# Reading a nanobody interface, one substitution at a time

The target is a peptidoglycan-binding domain-containing protein from Streptomyces; domains of this family typically recognise the bacterial cell wall. The sequence may be one domain of a longer protein.

Target sequence: MNTGLGPAGSVDDAPVLARGDRGNNVLDLQRRLRTAGIGTAPLDGVYGQPTEAAVQNYQALRGIRTDPSGVYGPDTRAVLEAET

The binder is a nanobody of 125 residues, numbered sequentially, like the target.

Starting binder sequence: QVQLVESGGGSVQAGGSLRLSCAASGSTLRILTVGWFRQAPGKEREGVAALQVILGRTYYADSVKGRFTVSLDNAKNTVYLQMNSLKPEDTALYYCAASHKVVSPEFREEDADYWGQGTQVTVSA

Folding the sequences together gives this model.
């Protein structure tokens, strides 16, 4: 399940994901990126350079400039989850 | 395709209030910013208010801050502009606009992908 994420319905517990992270949260991100049309996102649960680039591409596609480039922050998460 | 239809324009005396509506239809899933522009006679069209659909942040032109409020009713796919304390200088054709991008801080004319036909607001002294 979602290790490293807090339980649903408590506090704001969605983690920022970035280069170097790994696990089920990263895999969920990768699946959502593919669903949103970023076909280059890997599905290995590893936030390496290809995942960083896929997040950068998604951010450019949606005009998201409030999270750091290539970093899966709160604005990028909110927009991606709303369309996936 | 997204279609935007404004309503609620009209004539009002200075100090009065009006609420504009913008009904959105079509493929609205990827609309991330909505907002209002206005064009007074002889002037360039200017941004008035904007709302980021998912993120909830708002922007207002300095000339309308504290008097105008933009809001969204997701269930009706309708954006509102509540205009209070209206002044003759607010007289203009008001346009609804929408964008596929998160636009920050201000919603500029070149960011808009879709436009409504406009609704006239006239404020008499």
């Amino acid at each position: 399940m979602n290790t490293g994420l807090g339980p649903a319905g408590s506090v704001d517990d969605a983690p920022v994901l970035a280069r170097g992270d790994r696990g089920n949260n990263v895999l969920d991100l990768q699946r959502r990126l593919r669903t949103a049309g970023i076909g280059t996102a890997p599905l290995d649960g590893v936030y390496g350079q290809p995942t960083e680039a896929a997040v950068q591409n998604y951010q450019a596609l949606r005009g998201i400039r409030t999270d750091p480039s290539g970093v899966y922050g709160p604005d990028t998460r909110a927009v991606l989850e709303a369309e996936t | 395709q997204v279609q935007l239809v404004e309503s609620g324009g009209g004539s009002v005396q200075a100090g009065g209030s009006l609420r504009l509506s913008c009904a959105a239809s079509g493929s609205t899933l990827r609309i991330l910013t909505v907002g209002w522009f206005r064009q007074a006679p002889g002037k360039e069209r200017e941004g008035v208010a904007a709302l980021q659909v998912i993120l909830g942040r708002t922007y207002y032109a300095d000339s309308v801050k504290g008097r105008f409020t933009v809001s969204l009713d997701n269930a009706k796919n309708t954006v509102y502009l509540q205009m209070n304390s209206l002044k003759p200088e607010d007289t203009a054709l008001y346009y609804c606009a929408a964008s596929h991008k998160v636009v920050s801080p201000e919603f500029r004319e070149e960011d808009a992908d879709y436009w409504g036909q406009g609704t006239q607001v006239t404020v008499s002294a």

The site on the target has two sides. One is a helix bearing Asp75, Ala78, Val79, Ala82 and Glu83: a greasy strip with an acid towards each end. The other runs from Ala60, Leu61 and Arg62 into a loop with Gly63, Ile64, Arg65 and Thr66.

In the starting model, the binder's Ile54 and Leu55 (CDR2) cover the greasy strip, and Arg57 forms a salt bridge with Asp75. In CDR1, Leu32 touches Arg62 and Val79, while Arg30 pairs with Glu83 but sits near the like-charged Arg62. In CDR3, Lys101 lies against Arg62, Val102 meets Ile64 and shares a backbone hydrogen bond with Arg62, and the backbone of Ser104 bonds to Arg65.

All structures, and all gains, losses and ties in binding, are computed estimates, not measurements. Each round compares a variant with the parent, the best design so far; a variant predicted to do better becomes the new parent.

## Leu55His

Is Leu55His a neutral change as far as binding goes?

No, it is predicted to be strongly detrimental. In the parent, the binder's Leu55 rests on the target's Asp75 and Val79. With His55, the model no longer settles on a trustworthy placement, so no new contacts can be read. A likely reason is polarity: histidine is a poorer match than leucine for greasy Val79. The parent stays as it was.

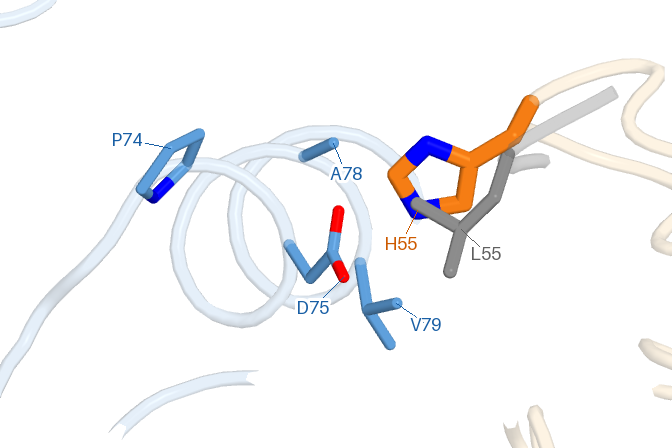
Close-up of Leu55His, with the old side chain in gray, the new one in orange and the target's Pro74, Asp75, Ala78 and Val79 in blue. Each close-up shows one of several predicted models, with close polar atoms joined by dashes; the text counts only contacts that most of the models share.

## Ile54Trp with Val102Gln

State how the Ile54Trp and Val102Gln substitutions, made together, alter the interaction between the binder and the target.

The interaction is predicted to be greatly diminished. Ile54 had covered the target's Ala78 and Ala82; Val102 had touched Ile64 and shared a backbone hydrogen bond with Arg62. Neither replacement has a reliable modelled position. Tryptophan may be too large for the small alanines, and glutamine too polar beside Ile64, but the pair cannot be separated here. The parent is unchanged.

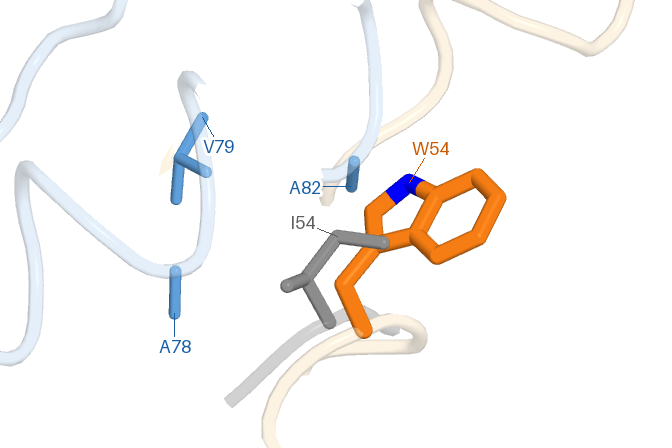
Close-up of Ile54Trp, the variant laid onto the earlier design's pose, with the target's Ala78, Val79 and Ala82.

## Arg30Tyr with Ser104Phe

My supervisor asked me to check this, so I would be grateful for your help: is the version with Arg30Tyr and Ser104Phe a better binder than the parent?

No, the two are predicted to be on par. Tyr30 loses the salt bridge to the target's Glu83 but still touches that residue, and no longer places a positive charge near Arg62. Phe104 gives up the backbone hydrogen bond to Arg65 and lies against Thr66 instead. The whole pose shifts, so these losses and gains may simply offset each other. Neither substitution is carried forward.

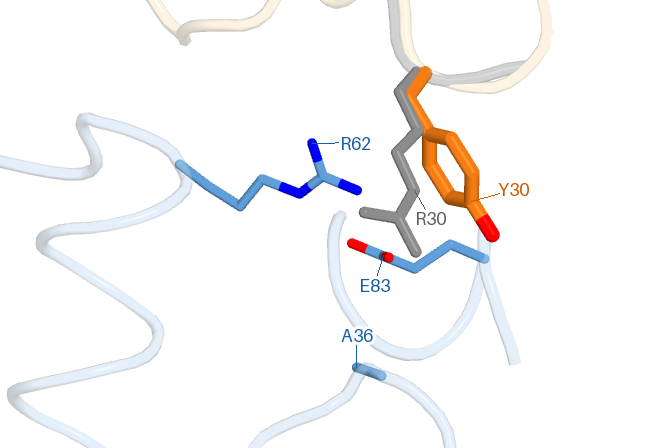
Close-up of Arg30Tyr, with the target's Ala36, Arg62 and Glu83.

## Ser104Thr

Evaluate Ser104Thr: better binder, worse binder, or equivalent?

Better binder, according to the prediction. Thr104 keeps the backbone hydrogen bond that Ser104 made to the target's Arg65. The visible gain is next door, where the side chain of the binder's Lys101 now bonds to the backbone of Ala60. Threonine is slightly larger and greasier than serine, which may help this part of CDR3 settle. Ser104Thr is kept, giving a new parent.

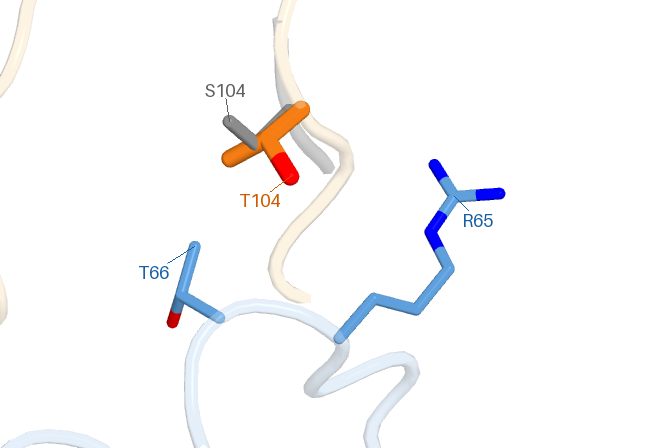
Close-up of Ser104Thr, the old binder laid onto the new pose, with the target's Arg65 and Thr66.

## Thr104Gly

Claim: the Thr104Gly variant and the parent bind the target about equally. True or false?

False; the variant is predicted to bind worse. Thr104 had a backbone hydrogen bond to the target's Arg65, whereas Gly104 has only a slight contact there. Glycine has no side chain and a more flexible backbone, so it may hold that bond less steadily. Thr104 remains in the parent.

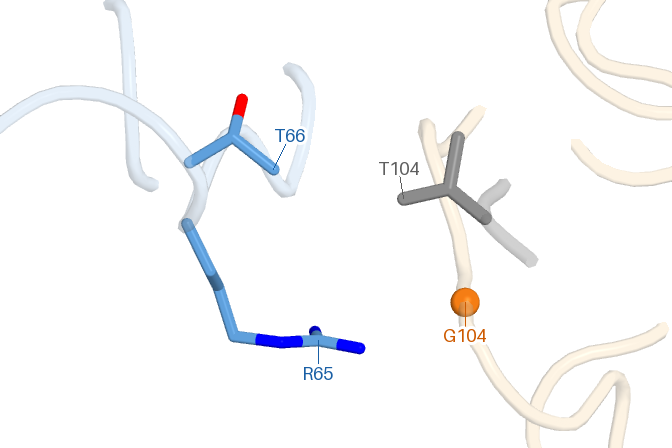
Close-up of Thr104Gly, with the target's Arg65 and Thr66.

## Arg30Tyr with Lys101His

Are Arg30Tyr and Lys101His, taken together, a neutral change as far as binding goes?

No, the pair is predicted to be severely detrimental. In the parent, Arg30 pairs with the target's Glu83 and also touches Arg62; Lys101 lies on Arg62 and bonds to the backbone of Ala60 and Leu61. The variant has no dependable pose. Histidine is shorter than lysine and mostly uncharged, so it may not replace those contacts. Still, the round cannot assign the loss to either substitution, and both are dropped.

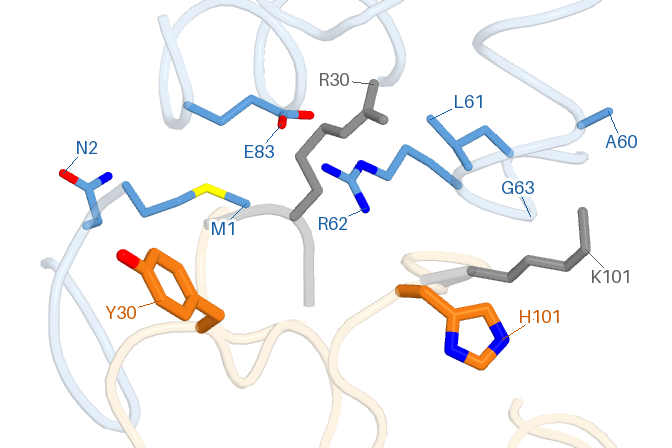
Close-up of Lys101His and Arg30Tyr, with the target's Met1, Asn2, Ala60, Leu61, Arg62, Gly63 and Glu83.

## Val53Arg

State how the Val53Arg substitution alters the interaction between the binder and the target.

The interaction is predicted to be diminished. Position 53, in CDR2, has no steady target contact before or after; the changes lie elsewhere. Arg30 loses its salt bridge with the target's Glu83, and Leu32 loses Arg62 and Val79. Val102 gains Val79, and Thr104 gains backbone bonding with Gly63 and Arg65, apparently without making up the difference. A long, charged side chain here may disturb its neighbours. The parent keeps Val53.

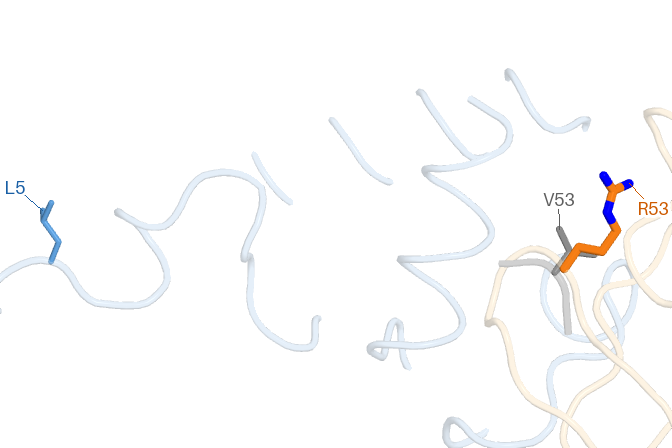
Close-up of Val53Arg, with the target's Leu5.

## Lys101Arg

Another check for my supervisor, if you would: is the Lys101Arg version a better binder than the parent?

Yes, it is predicted to be the better binder. The contacts do not explain why. Lys101 touched the target's Arg62 and bonded to the backbone of Ala60 and Leu61; Arg101 keeps only the contact with Arg62. The positive charge is retained, which at least makes this a mild exchange. Arg101 joins Thr104 in the new parent.

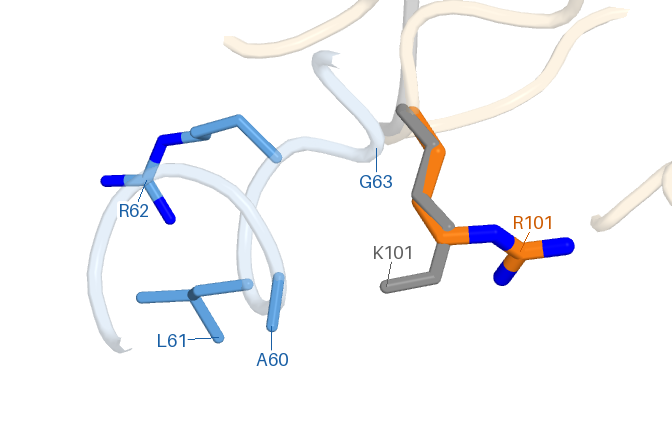
Close-up of Lys101Arg, with the target's Ala60, Leu61, Arg62 and Gly63.

## Leu55Asn

Evaluate Leu55Asn: better binder, worse binder, or equivalent?

Much the worse binder, by prediction. Leu55 again covers the target's Asp75 and Val79 in the parent, and with Asn55 the model finds no convincing arrangement. Asparagine, like the histidine tried earlier, is polar, which suggests that this spot needs a greasy side chain. Leu55 stays.

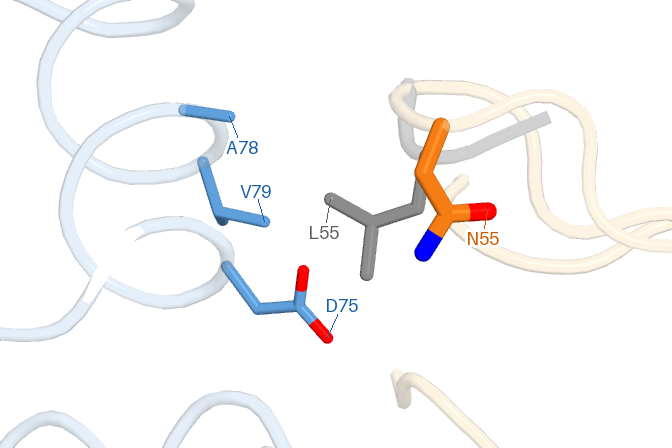
Close-up of Leu55Asn, the variant laid onto the earlier design's pose, with the target's Asp75, Ala78 and Val79.

## Arg57Ser

Claim: the Arg57Ser variant and the parent bind the target about equally. True or false?

False; the variant is expected to bind worse. Arg57, in CDR2, forms a salt bridge with the target's Asp75. Ser57 is short and uncharged, and has no steady contact with the target. Losing the charge pair is the likely cost. The parent retains Arg57.

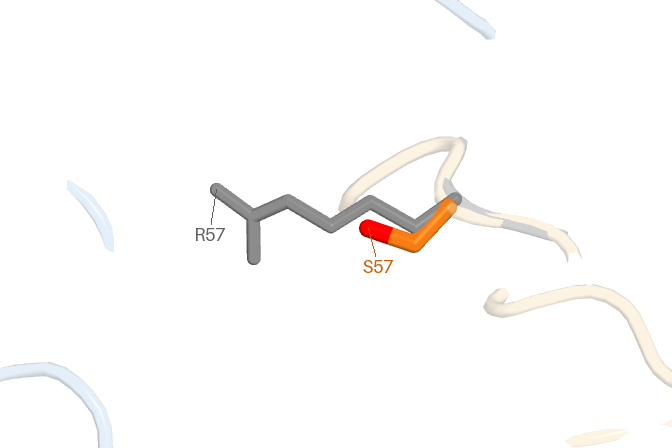
Close-up of Arg57Ser, the old binder laid onto the new pose, with no target residue close enough to be drawn.

## Leu32Glu with Arg101Thr

Is the combination of Leu32Glu and Arg101Thr neutral for binding?

No, it is predicted to be highly detrimental. Leu32 touches the target's Arg62 and Val79, and Arg101 also lies on Arg62. After the double substitution, the modelled complex is too uncertain to read. Glutamate brings a charge to greasy Val79, and threonine is shorter than arginine and uncharged; either could hurt, and the round does not say which does. Neither is carried forward.

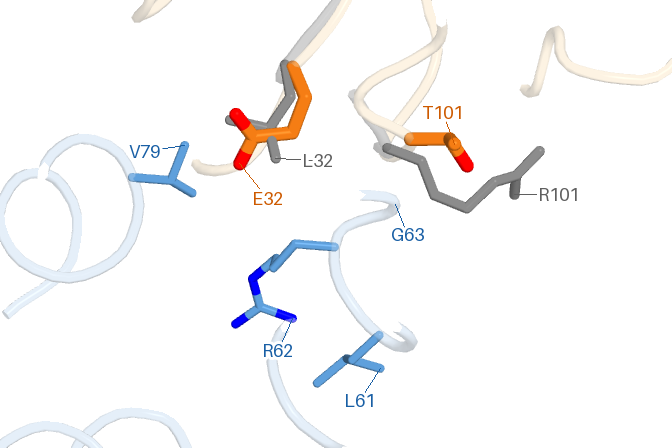
Close-up of Arg101Thr and Leu32Glu, the variant laid onto the earlier design's pose, with the target's Leu61, Arg62, Gly63 and Val79.

## Ile54Val with His100Leu

State how Ile54Val and His100Leu together alter the interaction between the binder and the target.

The interaction is predicted to be enhanced. Val54 keeps every contact Ile54 had, with the target's Ala78, Val79 and Ala82. Position 100, in CDR3, has no steady target contact with either residue. Valine is a smaller greasy side chain that still suits this surface, but the contacts do not show where the gain arises, and the two substitutions are not separated. Both enter the new parent.

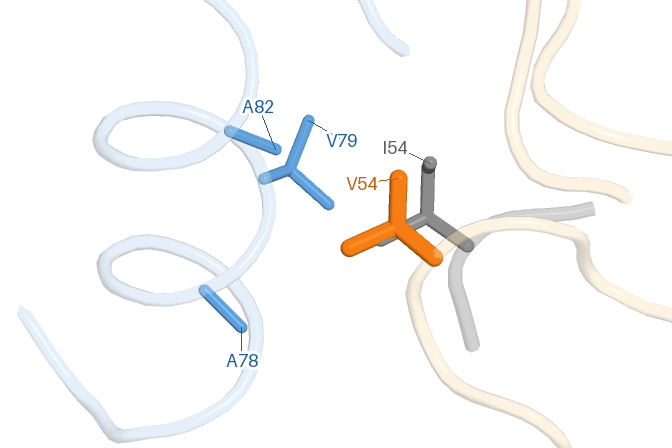
Close-up of Ile54Val, with the target's Ala78, Val79 and Ala82.

## Arg101Lys with Pro105Gly

One more I have been asked to verify: is the version with Arg101Lys and Pro105Gly a better binder than the parent?

Yes, it is predicted to be the better binder. Arg101 touched only the target's Arg62. Lys101 touches Arg62 and Gly63, and its side chain bonds to the backbone of Ala60 and Leu61. Those added contacts may help, yet the opposite exchange was also favoured earlier, in a different parent. Position 105 has no steady contact before or after, and its share is unknown. Both substitutions are kept.

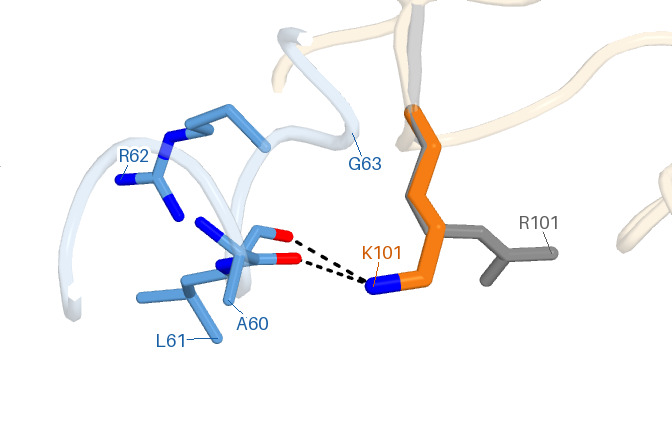
Close-up of Arg101Lys, with the target's Ala60, Leu61, Arg62 and Gly63.

## Val102Thr

Evaluate Val102Thr: better binder, worse binder, or equivalent?

A far worse binder, the prediction says. Val102 shares a backbone hydrogen bond with the target's Arg62, and with Thr102 the model cannot place the binder with confidence. Threonine is close to valine in size but more polar, so polarity may be the problem, though the parent's contacts alone do not prove it. Val102 stays.

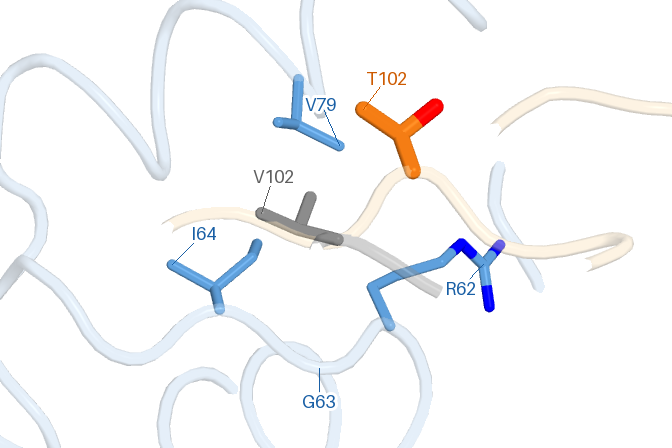
Close-up of Val102Thr, with the target's Arg62, Gly63, Ile64 and Val79.

## Thr104Trp

Claim: the Thr104Trp variant and the parent bind the target about equally. True or false?

False; the variant is predicted to bind far worse. Thr104 has only a light contact with the target's Thr66. Trp104 reaches more: its side chain bonds to the backbone of Gly63 and touches Arg65 and Thr66. But the pose shifts, and Lys101 loses Gly63. Tryptophan's bulk may force that shift, at a cost its own contacts do not repay. The parent keeps Thr104.

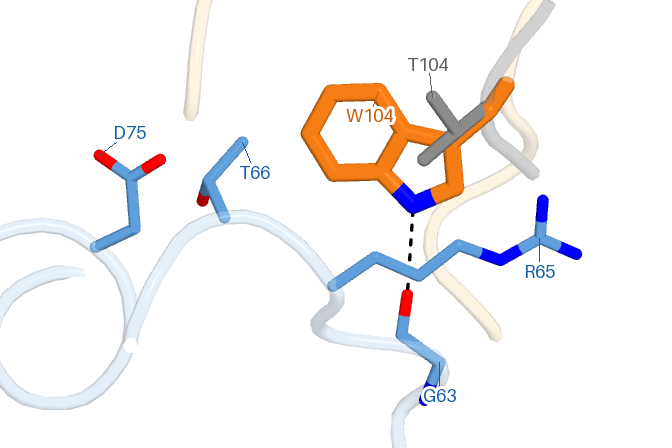
Close-up of Thr104Trp, with the target's Gly63, Arg65, Thr66 and Asp75.

## Arg57Ile

Is Arg57Ile a neutral change as far as binding goes?

No, it is predicted to be very detrimental. The salt bridge between the binder's Arg57 and the target's Asp75 disappears, and Ile57 finds no steady contact. The pose also shifts, and Lys101 loses Gly63. As with serine, the missing positive charge is the likely cause. Arg57 stays.

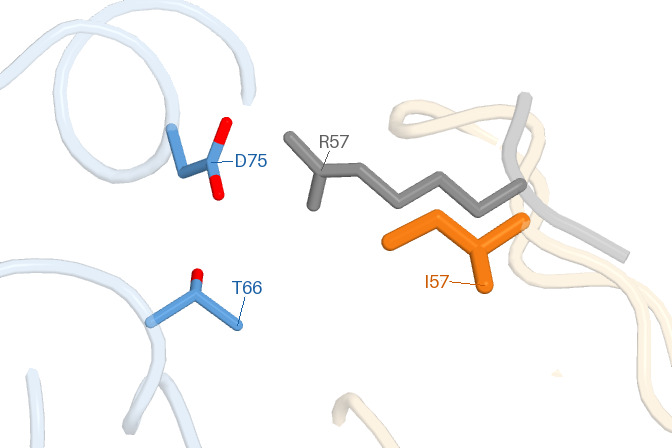
Close-up of Arg57Ile, with the target's Thr66 and Asp75.

## The best design

The best design overall is the parent formed by Arg101Lys with Pro105Gly. Relative to the start it carries Ile54Val, His100Leu, Ser104Thr and Pro105Gly, with Lys101 restored. It is predicted to bind far better than the starting design, and its modelled interface is confident.

Final binder sequence: QVQLVESGGGSVQAGGSLRLSCAASGSTLRILTVGWFRQAPGKEREGVAALQVVLGRTYYADSVKGRFTVSLDNAKNTVYLQMNSLKPEDTALYYCAASLKVVTGEFREEDADYWGQGTQVTVSA

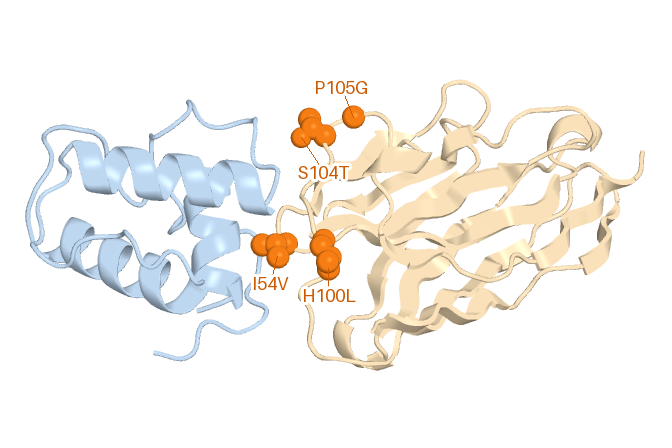
The whole final complex, with the target in pale blue, the binder in pale orange and the side chains that differ from the start as orange spheres.

## What this target wants from a binder

The predictions favor a greasy centre flanked by positive charge. At position 55, they favor leucine over histidine or asparagine against Asp75 and Val79. At 54, valine or isoleucine fits the strip of Ala78, Val79 and Ala82; tryptophan is suspect, though it was tried only alongside Val102Gln. Leucine at 32 serves well against Arg62 and Val79, and glutamate there is a doubtful choice, tested only in a pair.

Position 57 calls for a positive charge facing Asp75: both uncharged replacements are predicted to cost binding. Position 101 suits a long, positive side chain beside Arg62. Lysine and arginine each did well in turn, while histidine and threonine appeared only in failing pairs.

Position 102 favors valine, and polar replacements are best avoided. At 104, threonine is preferred over serine, glycine and tryptophan; phenylalanine, tried only with Arg30Tyr, brought no gain.

Away from direct contact, arginine at 53 is best avoided. Leucine at 100 and glycine at 105 came with improvements, but their own contributions remain open, as does the value of arginine at 30.